Mutational analysis of a minibinder against a ribonuclease P protein

The target was the protein component of ribonuclease P, the enzyme that trims precursor tRNA, from Terrimonas ferruginea. Its site comprised exposed strands, a partly hydrophobic patch, and flanking helices and loops rich in arginine and lysine. All structures and binding effects were model predictions, and experiments might show otherwise.

Target sequence: MRHTLNKTQRLKSRKLIGRLFDKGRSFSFPPFRAYYLLDEDQAHGGENLLFGTGASSRHFKRAVDRNRIKRLIREAYRLQCGELRLQMKTVPLKLTVFVLYTGRDLPVYAEIAARMDLLLKKLSGVVEQQSGSAS

Starting binder, 89 residues: SEEEREKLDELADEVLDKLFDYLEKEVGEGPDLDEYYRVMDIDDDDEARRYAVIRFDGGWLMIVVYLDGSKEFIENSDKFEDLIEALEQ

A model of the two together, with the target as the first chain:
Amino acid sequence: MRHTLNKTQRLKSRKLIGRLFDKGRSFSFPPFRAYYLLDEDQAHGGENLLFGTGASSRHFKRAVDRNRIKRLIREAYRLQCGELRLQMKTVPLKLTVFVLYTGRDLPVYAEIAARMDLLLKKLSGVVEQQSGSAS
Amino acid sequence: SEEEREKLDELADEVLDKLFDYLEKEVGEGPDLDEYYRVMDIDDDDEARRYAVIRFDGGWLMIVVYLDGSKEFIENSDKFEDLIEALEQ
């Protein structure tokens, strides 16, 4: 099992980030706010599940705190994303996900990991509904 | 490197200080800022720090801060012209 996300799994494209905020959907999932976009997977030549994360700049003034929050979230995602990644291989879709930490206190990893598990299951359900034929 | 990441963090924090100074003047003091703007950093790398400013009415601005201190602004509307000018100083 890998403990780091590679470049093809990370959300870095300015164009893709712009599309996410223009066309994507979001929902509150404390201590997160999740943003996501489902597209048809036109290229087929790369990763079809992308992940990014951030922390509220108003809640956490220091970069060291925001970097720690992002590291904890990326670590939880990396360790838990396997099932969703396998699901994405079975559909002709591309899922872009951005997870914002909206809590007011510095989190502990266990809290992040527990909520990430539930968040990924919710996203799995979203993908399942989108890939269904008539439903 | 570690030194470069620290420099980027310092440059980015300076930009964020200016950003919040501007937004607080525009909206006024107190908790109302959160009702008008959401400000978040976006994933980073060794070359840049990225921030999104999202308005309640749907406009957004992305701010990119580079290791050399330069800044880039990408927006989906013209609602941020005065803010961008303030940050370029």
């Amino acid at each position: 099992m890998r403990h780091t996300l590679n470049k093809t799994q990370r959300l870095k494209s300015r164009k893709l980030i712009g599309r996410l905020f223009d066309k994507g959907r979001s929902f509150s999932f404390p201590p997160f706010r999740a943003y996501y976009l489902l597209d048809e997977d036109q290229a087929h030549g790369g990763e079809n599940l992308l992940f990014g994360t951030g922390a509220s700049s108003r809640h956490f003034k220091r970069a060291v705190d925001r970097n720690r929050i992002k590291r904890l979230i990326r670590e939880a995602y990396r360790l838990q994303c396997g099932e969703l990644r396998l699901q994405m291989k079975t559909v002709p879709l591309k899922l872009t996900v951005f997870v914002l930490y909206t809590g007011r206190d510095l989190p502990v990893y266990a809290e992040i990991a527990a909520r990430m598990d539930l968040l990924l299951k919710k996203l799995s359900g979203v993908v399942e509904q989108q890939s269904g034929s008539a439903s | 490197s570690e030194e470069e990441r620290e420099k980027l963090d310092e440059l980015a924090d300076e930009v964020l200080d200016k950003l919040f100074d501007y937004l607080e003047k525009e909206v006024g003091e107190g908790p109302d800022l959160d009702e008008y703007y959401r400000v978040m950093d976006i994933d980073d790398d060794d070359e840049a720090r990225r921030y999104a400013v999202i308005r309640f009415d749907g406009g957004w601005l992305m701010i990119v801060v580079y290791l050399d201190g330069s800044k880039e602004f990408i927006e989906n509307s013209d609602k941020f012209e005065d803010l961008i000018e303030a940050l370029e100083q």

Each variant was built on, and compared with, the best design so far, called the template. All mutations were in the binder.

Variant 1. The mutation was Y to M at position 51, in strand 2, where tyrosine hydrogen-bonded to target R66. The predicted result was an improvement on the template, and M51 was carried forward. Methionine made no steady target contact, so the hydrogen bond appeared dispensable, but the contacts did not explain the gain.

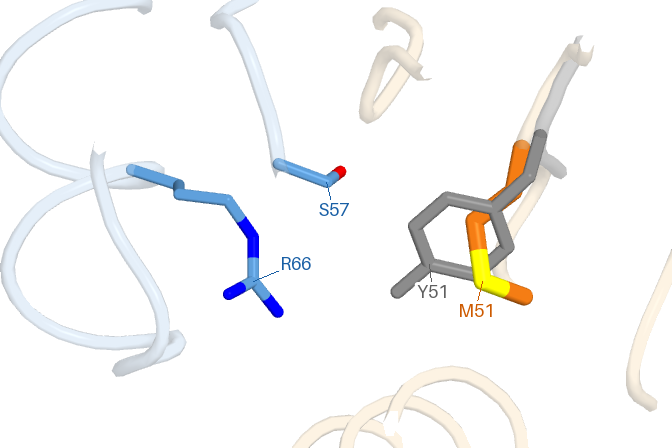
Y to M at position 51 near target S57 and R66, with the old side chain gray, the new one orange and target residues blue. These views use one predicted model apiece and draw its polar contacts as dashes; only those that persist from model to model count as bonds in the text.

Variant 2. The mutations were D to E at position 45, E to L at 47 and R to A at 49. In the loop, D45 grazed target R10 and E47 formed a salt bridge with it, while R49 in strand 2 brushed target N67. Engineered into the template, the set greatly loosened predicted binding and was discarded. No reliable complex emerged. Leucine cannot form a salt bridge, which may have contributed.

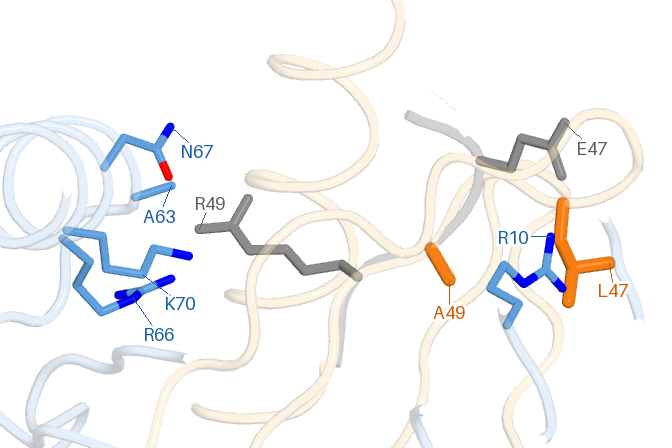
E to L at 47 and R to A at 49, overlaid on the template's pose, near target R10, N67 and K70.

Variant 3. The mutations were D to E at position 9, F to Y at 20 and D to Y at 46. In helix 1, D9 contacted target A63 and hydrogen-bonded to N67, and F20 rested against target S57 and R58. Loop residue D46 had no steady partner. The variant was predicted to be far less able to bind and was dropped. Its placement was too uncertain to reveal a cause.

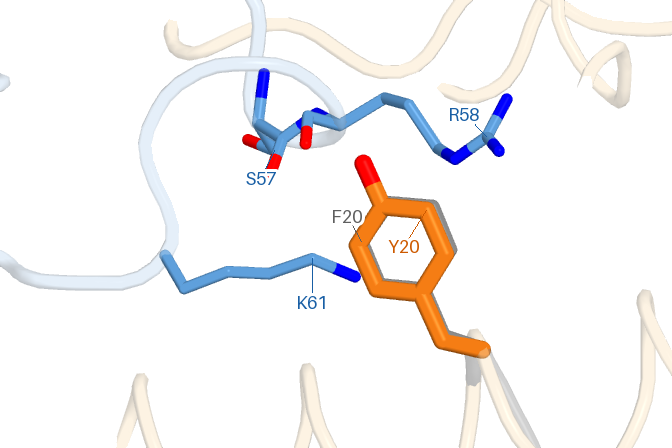
F to Y at 20, overlaid on the template's pose, near target S57, R58 and K61.

Variant 4. The mutations were D to N at position 13 and L to A at 33. D13 formed a salt bridge with target R66 and a hydrogen bond to the A63 backbone, and L33 in helix 2 lay against target R58. With these substitutions, predicted affinity fell, and the template stood. N13 kept only a hydrogen bond to R66, and A33 scarcely reached R58. Binder D34 also lost its packing against R58, so thinner contact with both arginines may have been costly in this background.

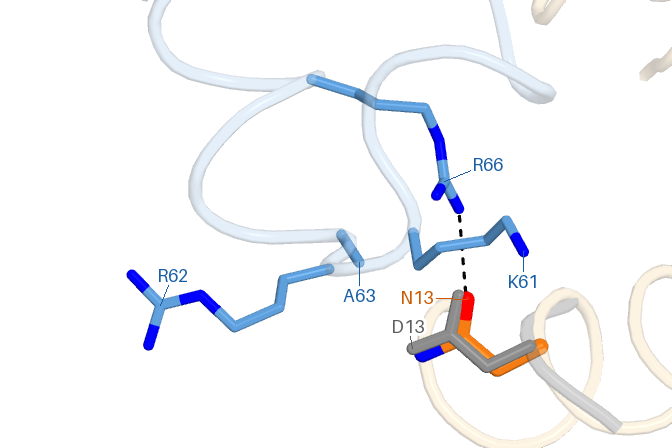
D to N at 13 near target A63 and R66.

Variant 5. The mutations were L to A at position 33, Y to K at 36 and A to F at 52. L33 lay against target R58, Y36 in the same helix had no steady partner, and A52 in strand 2 grazed target F21. Modelled binding improved on the template, and all three were retained. The A33 backbone hydrogen-bonded to R58, K36 remained unpaired, and F52 lightly touched target S57 and R66. Binder Y37 now packed against R58, and D43 against target K70. This rearrangement may have helped, although no single mutation could be credited.

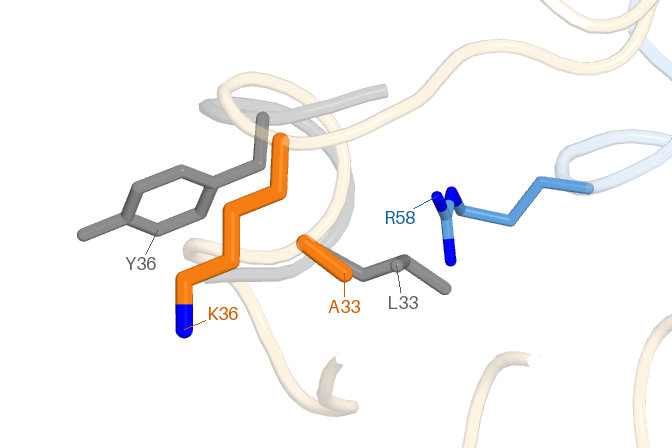
L to A at 33 and Y to K at 36 near target R58.

Variant 6. The mutations were D to S at position 34, R to K at 38 and D to K at 41. D34 in helix 2 formed a salt bridge with target R58. In strand 1, R38 brushed target L100 and T102, while D41 paired backbones with target A55 and formed salt bridges with R66 and K70. The changes sharply loosened predicted binding and were rejected. No dependable pose was found, plausibly because two acids were lost and a lysine was set among positive charges.

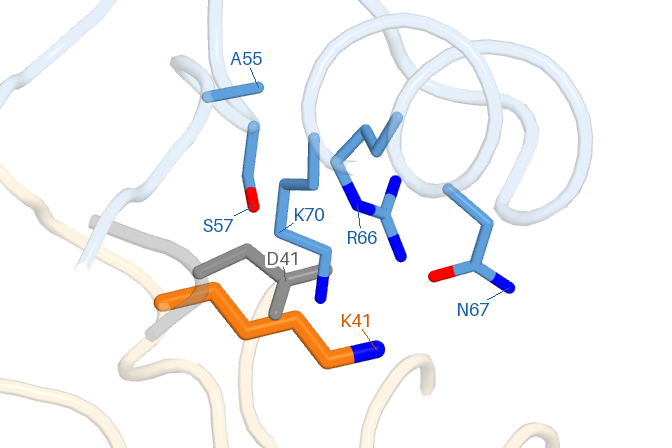
D to K at 41 near target A55, R66 and K70.

Variant 7. The mutations were D to E at position 9, D to S at 41 and M to Q at 62. D9 contacted target A63 and N67, D41 bridged target R66 and K70, and M62 in strand 3 packed against target R14 and I17. The binder was predicted to be less able to bind, and the template was kept. E9 still hydrogen-bonded to N67, and Q62 preserved the packing while adding a bond to the R14 backbone. S41 kept the backbone pairing, but offered one hydrogen bond to K70 in place of two salt bridges, a likely source of the loss.

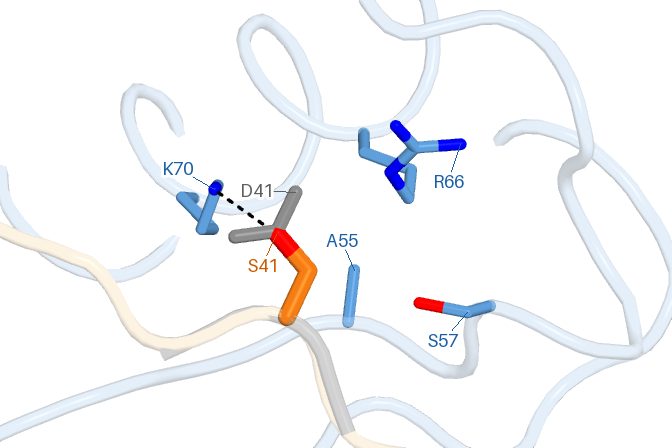
D to S at 41 near target A55, R66 and K70.

Variant 8. The mutations were F to V at position 20, which had covered target S57 and R58, and D to V at 41, the partner of target A55, R66 and K70. Predicted affinity fell steeply, and neither was kept. V20 only skimmed S57, and V41 retained just the backbone bond to A55. Strand pairing apparently could not offset the missing charge and packing.

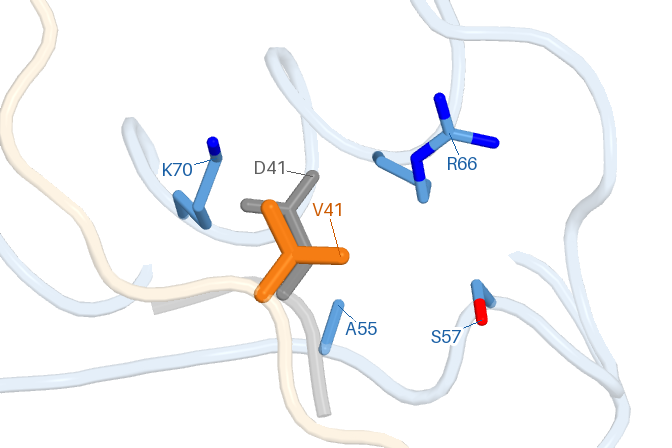
D to V at 41 near target A55, R66 and K70.

Variant 9. The mutations were D to T at position 9, beside target A63 and N67, and V to N at 39, in strand 1, where valine paired backbones with target S57 and packed against it. The prediction was a large regression from the template, which remained in place. T9 lost the N67 bond and scarcely touched A63. N39 kept the backbone bond but not the packing. Asparagine also suits strands less well than valine, which may have mattered.

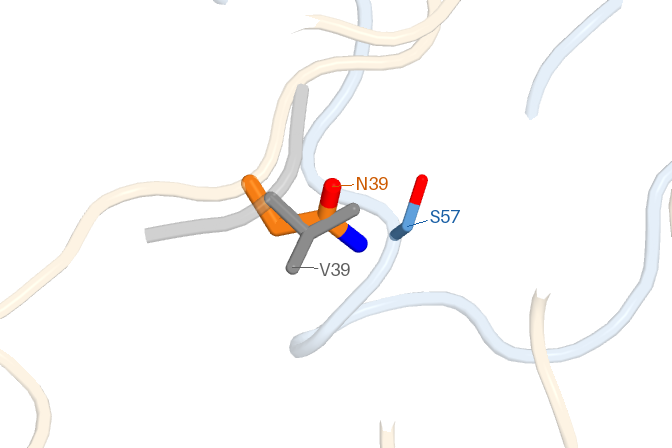
V to N at 39 near target S57.

Variant 10. The mutations were D to L at position 41, which had bridged target R66 and K70, and F to L at 52, which had grazed target S57 and R66. Together they greatly loosened computed binding and were set aside. The complex could not be placed reliably. Every replacement of D41 had removed its charge in a poorer variant, suggesting a need for the acid, although none was tested alone.

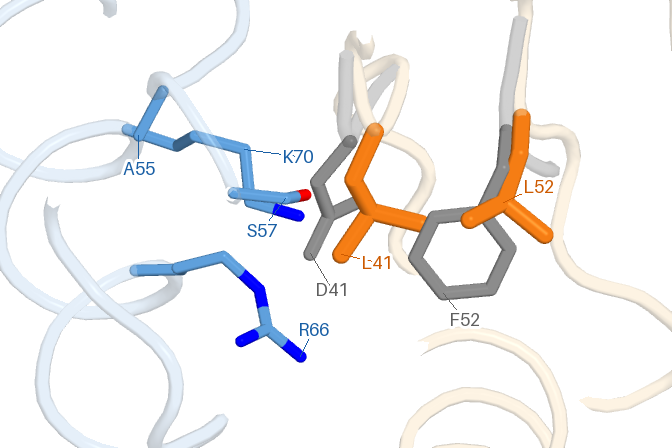
D to L at 41 and F to L at 52 near target S57, R66 and K70.

Variant 11. The mutations, both in helix 1, were D to F at position 9 and L to Q at 16. D9 contacted target A63 and N67, and L16 rested on target S57. The variant was expected to bind less well and was not adopted. F9 packed against A63 and N67 without the hydrogen bond, while Q16 bonded to target S57, R66 and the K61 backbone. Binder R50 came close to target R66 and K70, and that repulsion may have outweighed the new bonds.

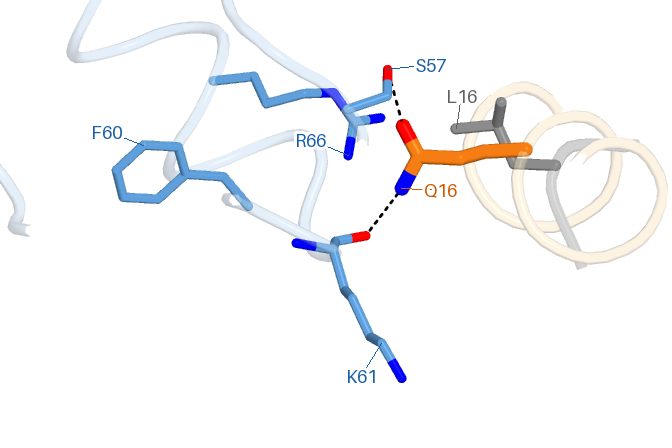
L to Q at 16 near target S57, K61 and R66.

Variant 12. The mutations were D to Q at position 34, M to F at 40 and E to I at 72. D34 formed a salt bridge with target R58, as did E72 in strand 4 with target R14, and M40 in strand 1 packed against target F21 and L100. Predicted affinity dropped sharply, leaving the template unchanged. No credible pose resulted. The two lost acids, the bulkier ring, or both could have been responsible.

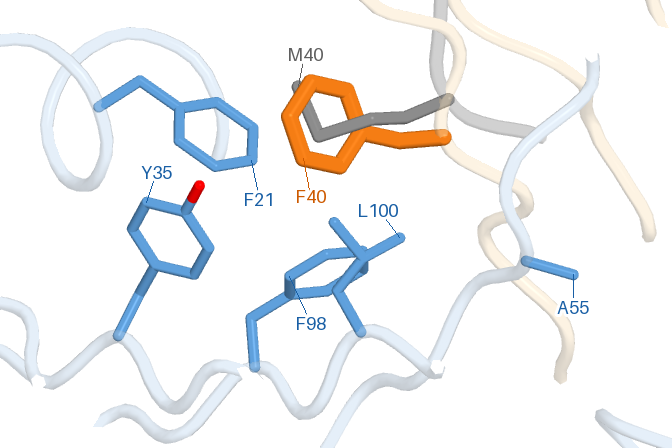
M to F at 40, overlaid on the template's pose, near target F21, Y35 and L100.

Variant 13. The mutations were D to N at position 13, which had a salt bridge to target R66, and R to E at 55, in strand 2, which had brushed target Y35. The model indicated an improvement, and this became the template. N13 only grazed target K61 and R66, whereas E55 packed against target F21 and Y35 and hydrogen-bonded to Y35. Binder G30 and D34 gained hydrogen bonds to target R58 and H59, respectively. E55 was the likelier contributor, given its contacts and its charge against a basic target, but it was not isolated.

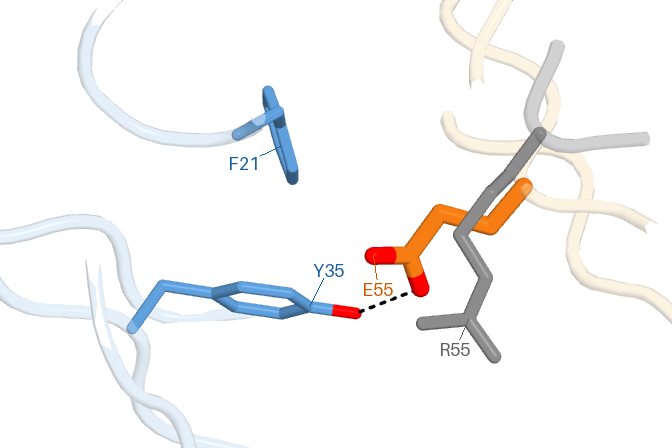
R to E at 55 near target F21 and Y35.

Variant 14. The mutations were L to F at position 16, against target S57, and Y to E at 37, a loop position against target R58. In the template, they greatly loosened predicted binding and were discarded. F16 still contacted S57 and E37 formed a salt bridge with R58, but binder G30 lost its bond to R58. That arginine may have been better served by an aromatic neighbor than by another acid, or F16 may have been too bulky.

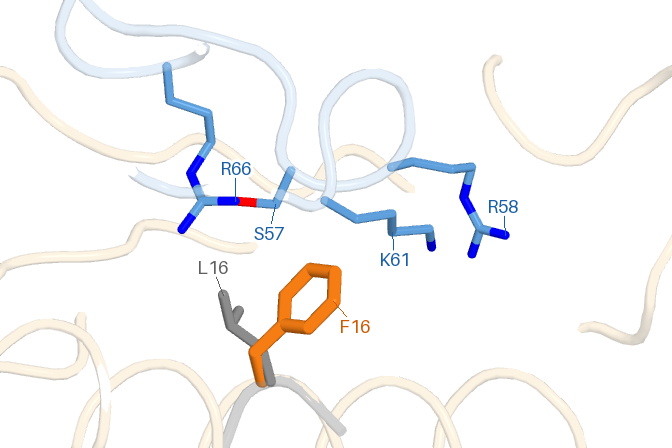
L to F at 16 near target S57 and R58.

Variant 15. The sole mutation was M to F at position 40, where methionine nestled among target F21, Y35 and L100. The binder was predicted to be far less able to bind, so M40 stayed. F40 contacted F21, L100 and target F98 but lost Y35, and binder M51 lost its packing against target I17. The rigid ring probably fitted this pocket less well than a flexible chain, consistent with variant 12.

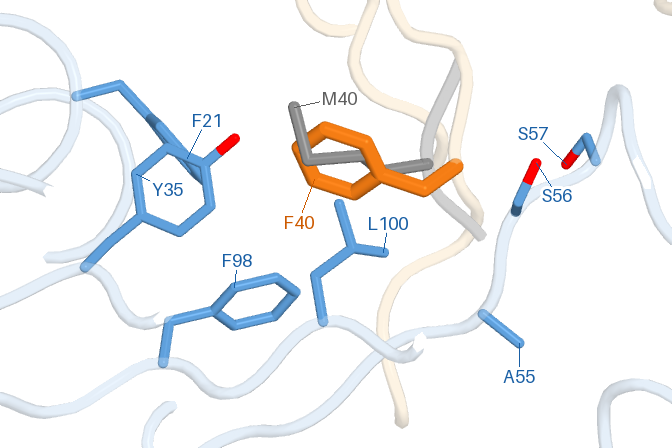
M to F at 40 near target F21, Y35, F98 and L100.

Variant 16. The mutations were F to L at position 20, against target S57 and R58, and D to E at 45, which had a salt bridge to target K12. Predicted affinity roughly held, and the template was retained. L20 packed against target R58 and K61, while E45 switched to target R10 and R74. Both kept their chemical character, apparently trading one set of contacts for a comparable one.

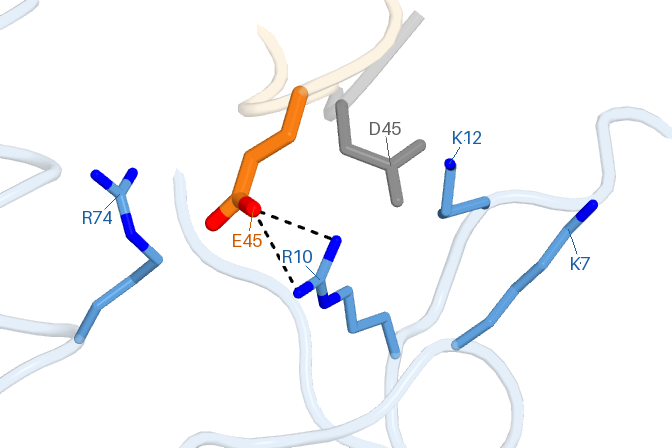
D to E at 45 near target R10, K12 and R74.

The best design was variant 13, with N13, A33, K36, M51, F52 and E55. It was predicted to bind far better than the starting binder, and its interface was modelled with confidence.

Final sequence: SEEEREKLDELANEVLDKLFDYLEKEVGEGPDADEKYRVMDIDDDDEARRMFVIEFDGGWLMIVVYLDGSKEFIENSDKFEDLIEALEQ

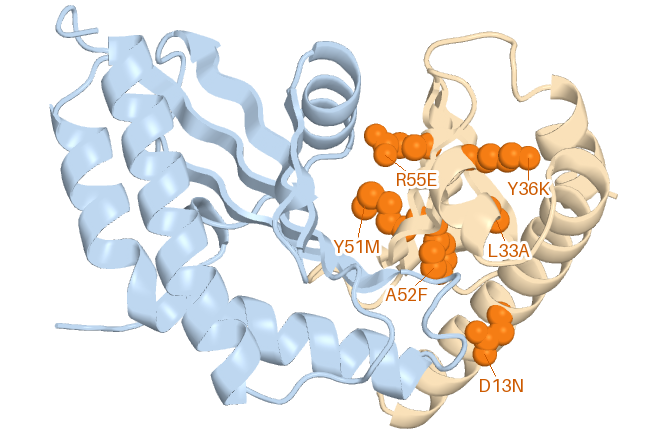
The final complex, with the target pale blue, the binder pale orange and side chains differing from the start as orange spheres.

The predictions favored a binder strand whose positions 39, 41 and 43 paired with the backbones of target S57, A55 and T53. Around it, they favored acids facing basic target residues: D41 at R66 and K70, D43 at R10 and R74, D34 at R58 and R104, and E72 at R14. Binder M40, I42, M51, W60 and M62 covered the patch around target I17, F21, F98 and L100, with E55 bonding to Y35 at its edge. Binder L16, F20, V39 and Y37 enclosed target S57 and R58.

The clearest change to avoid was phenylalanine at binder position 40. Evidence from combined mutations also argued against losing the acid at 41, replacing D9, shrinking F20 to valine, or making V39 polar. Leucine at 20 and glutamate at 45 were tolerated together, but extra hydrogen bonds or salt bridges did not by themselves ensure better predicted binding.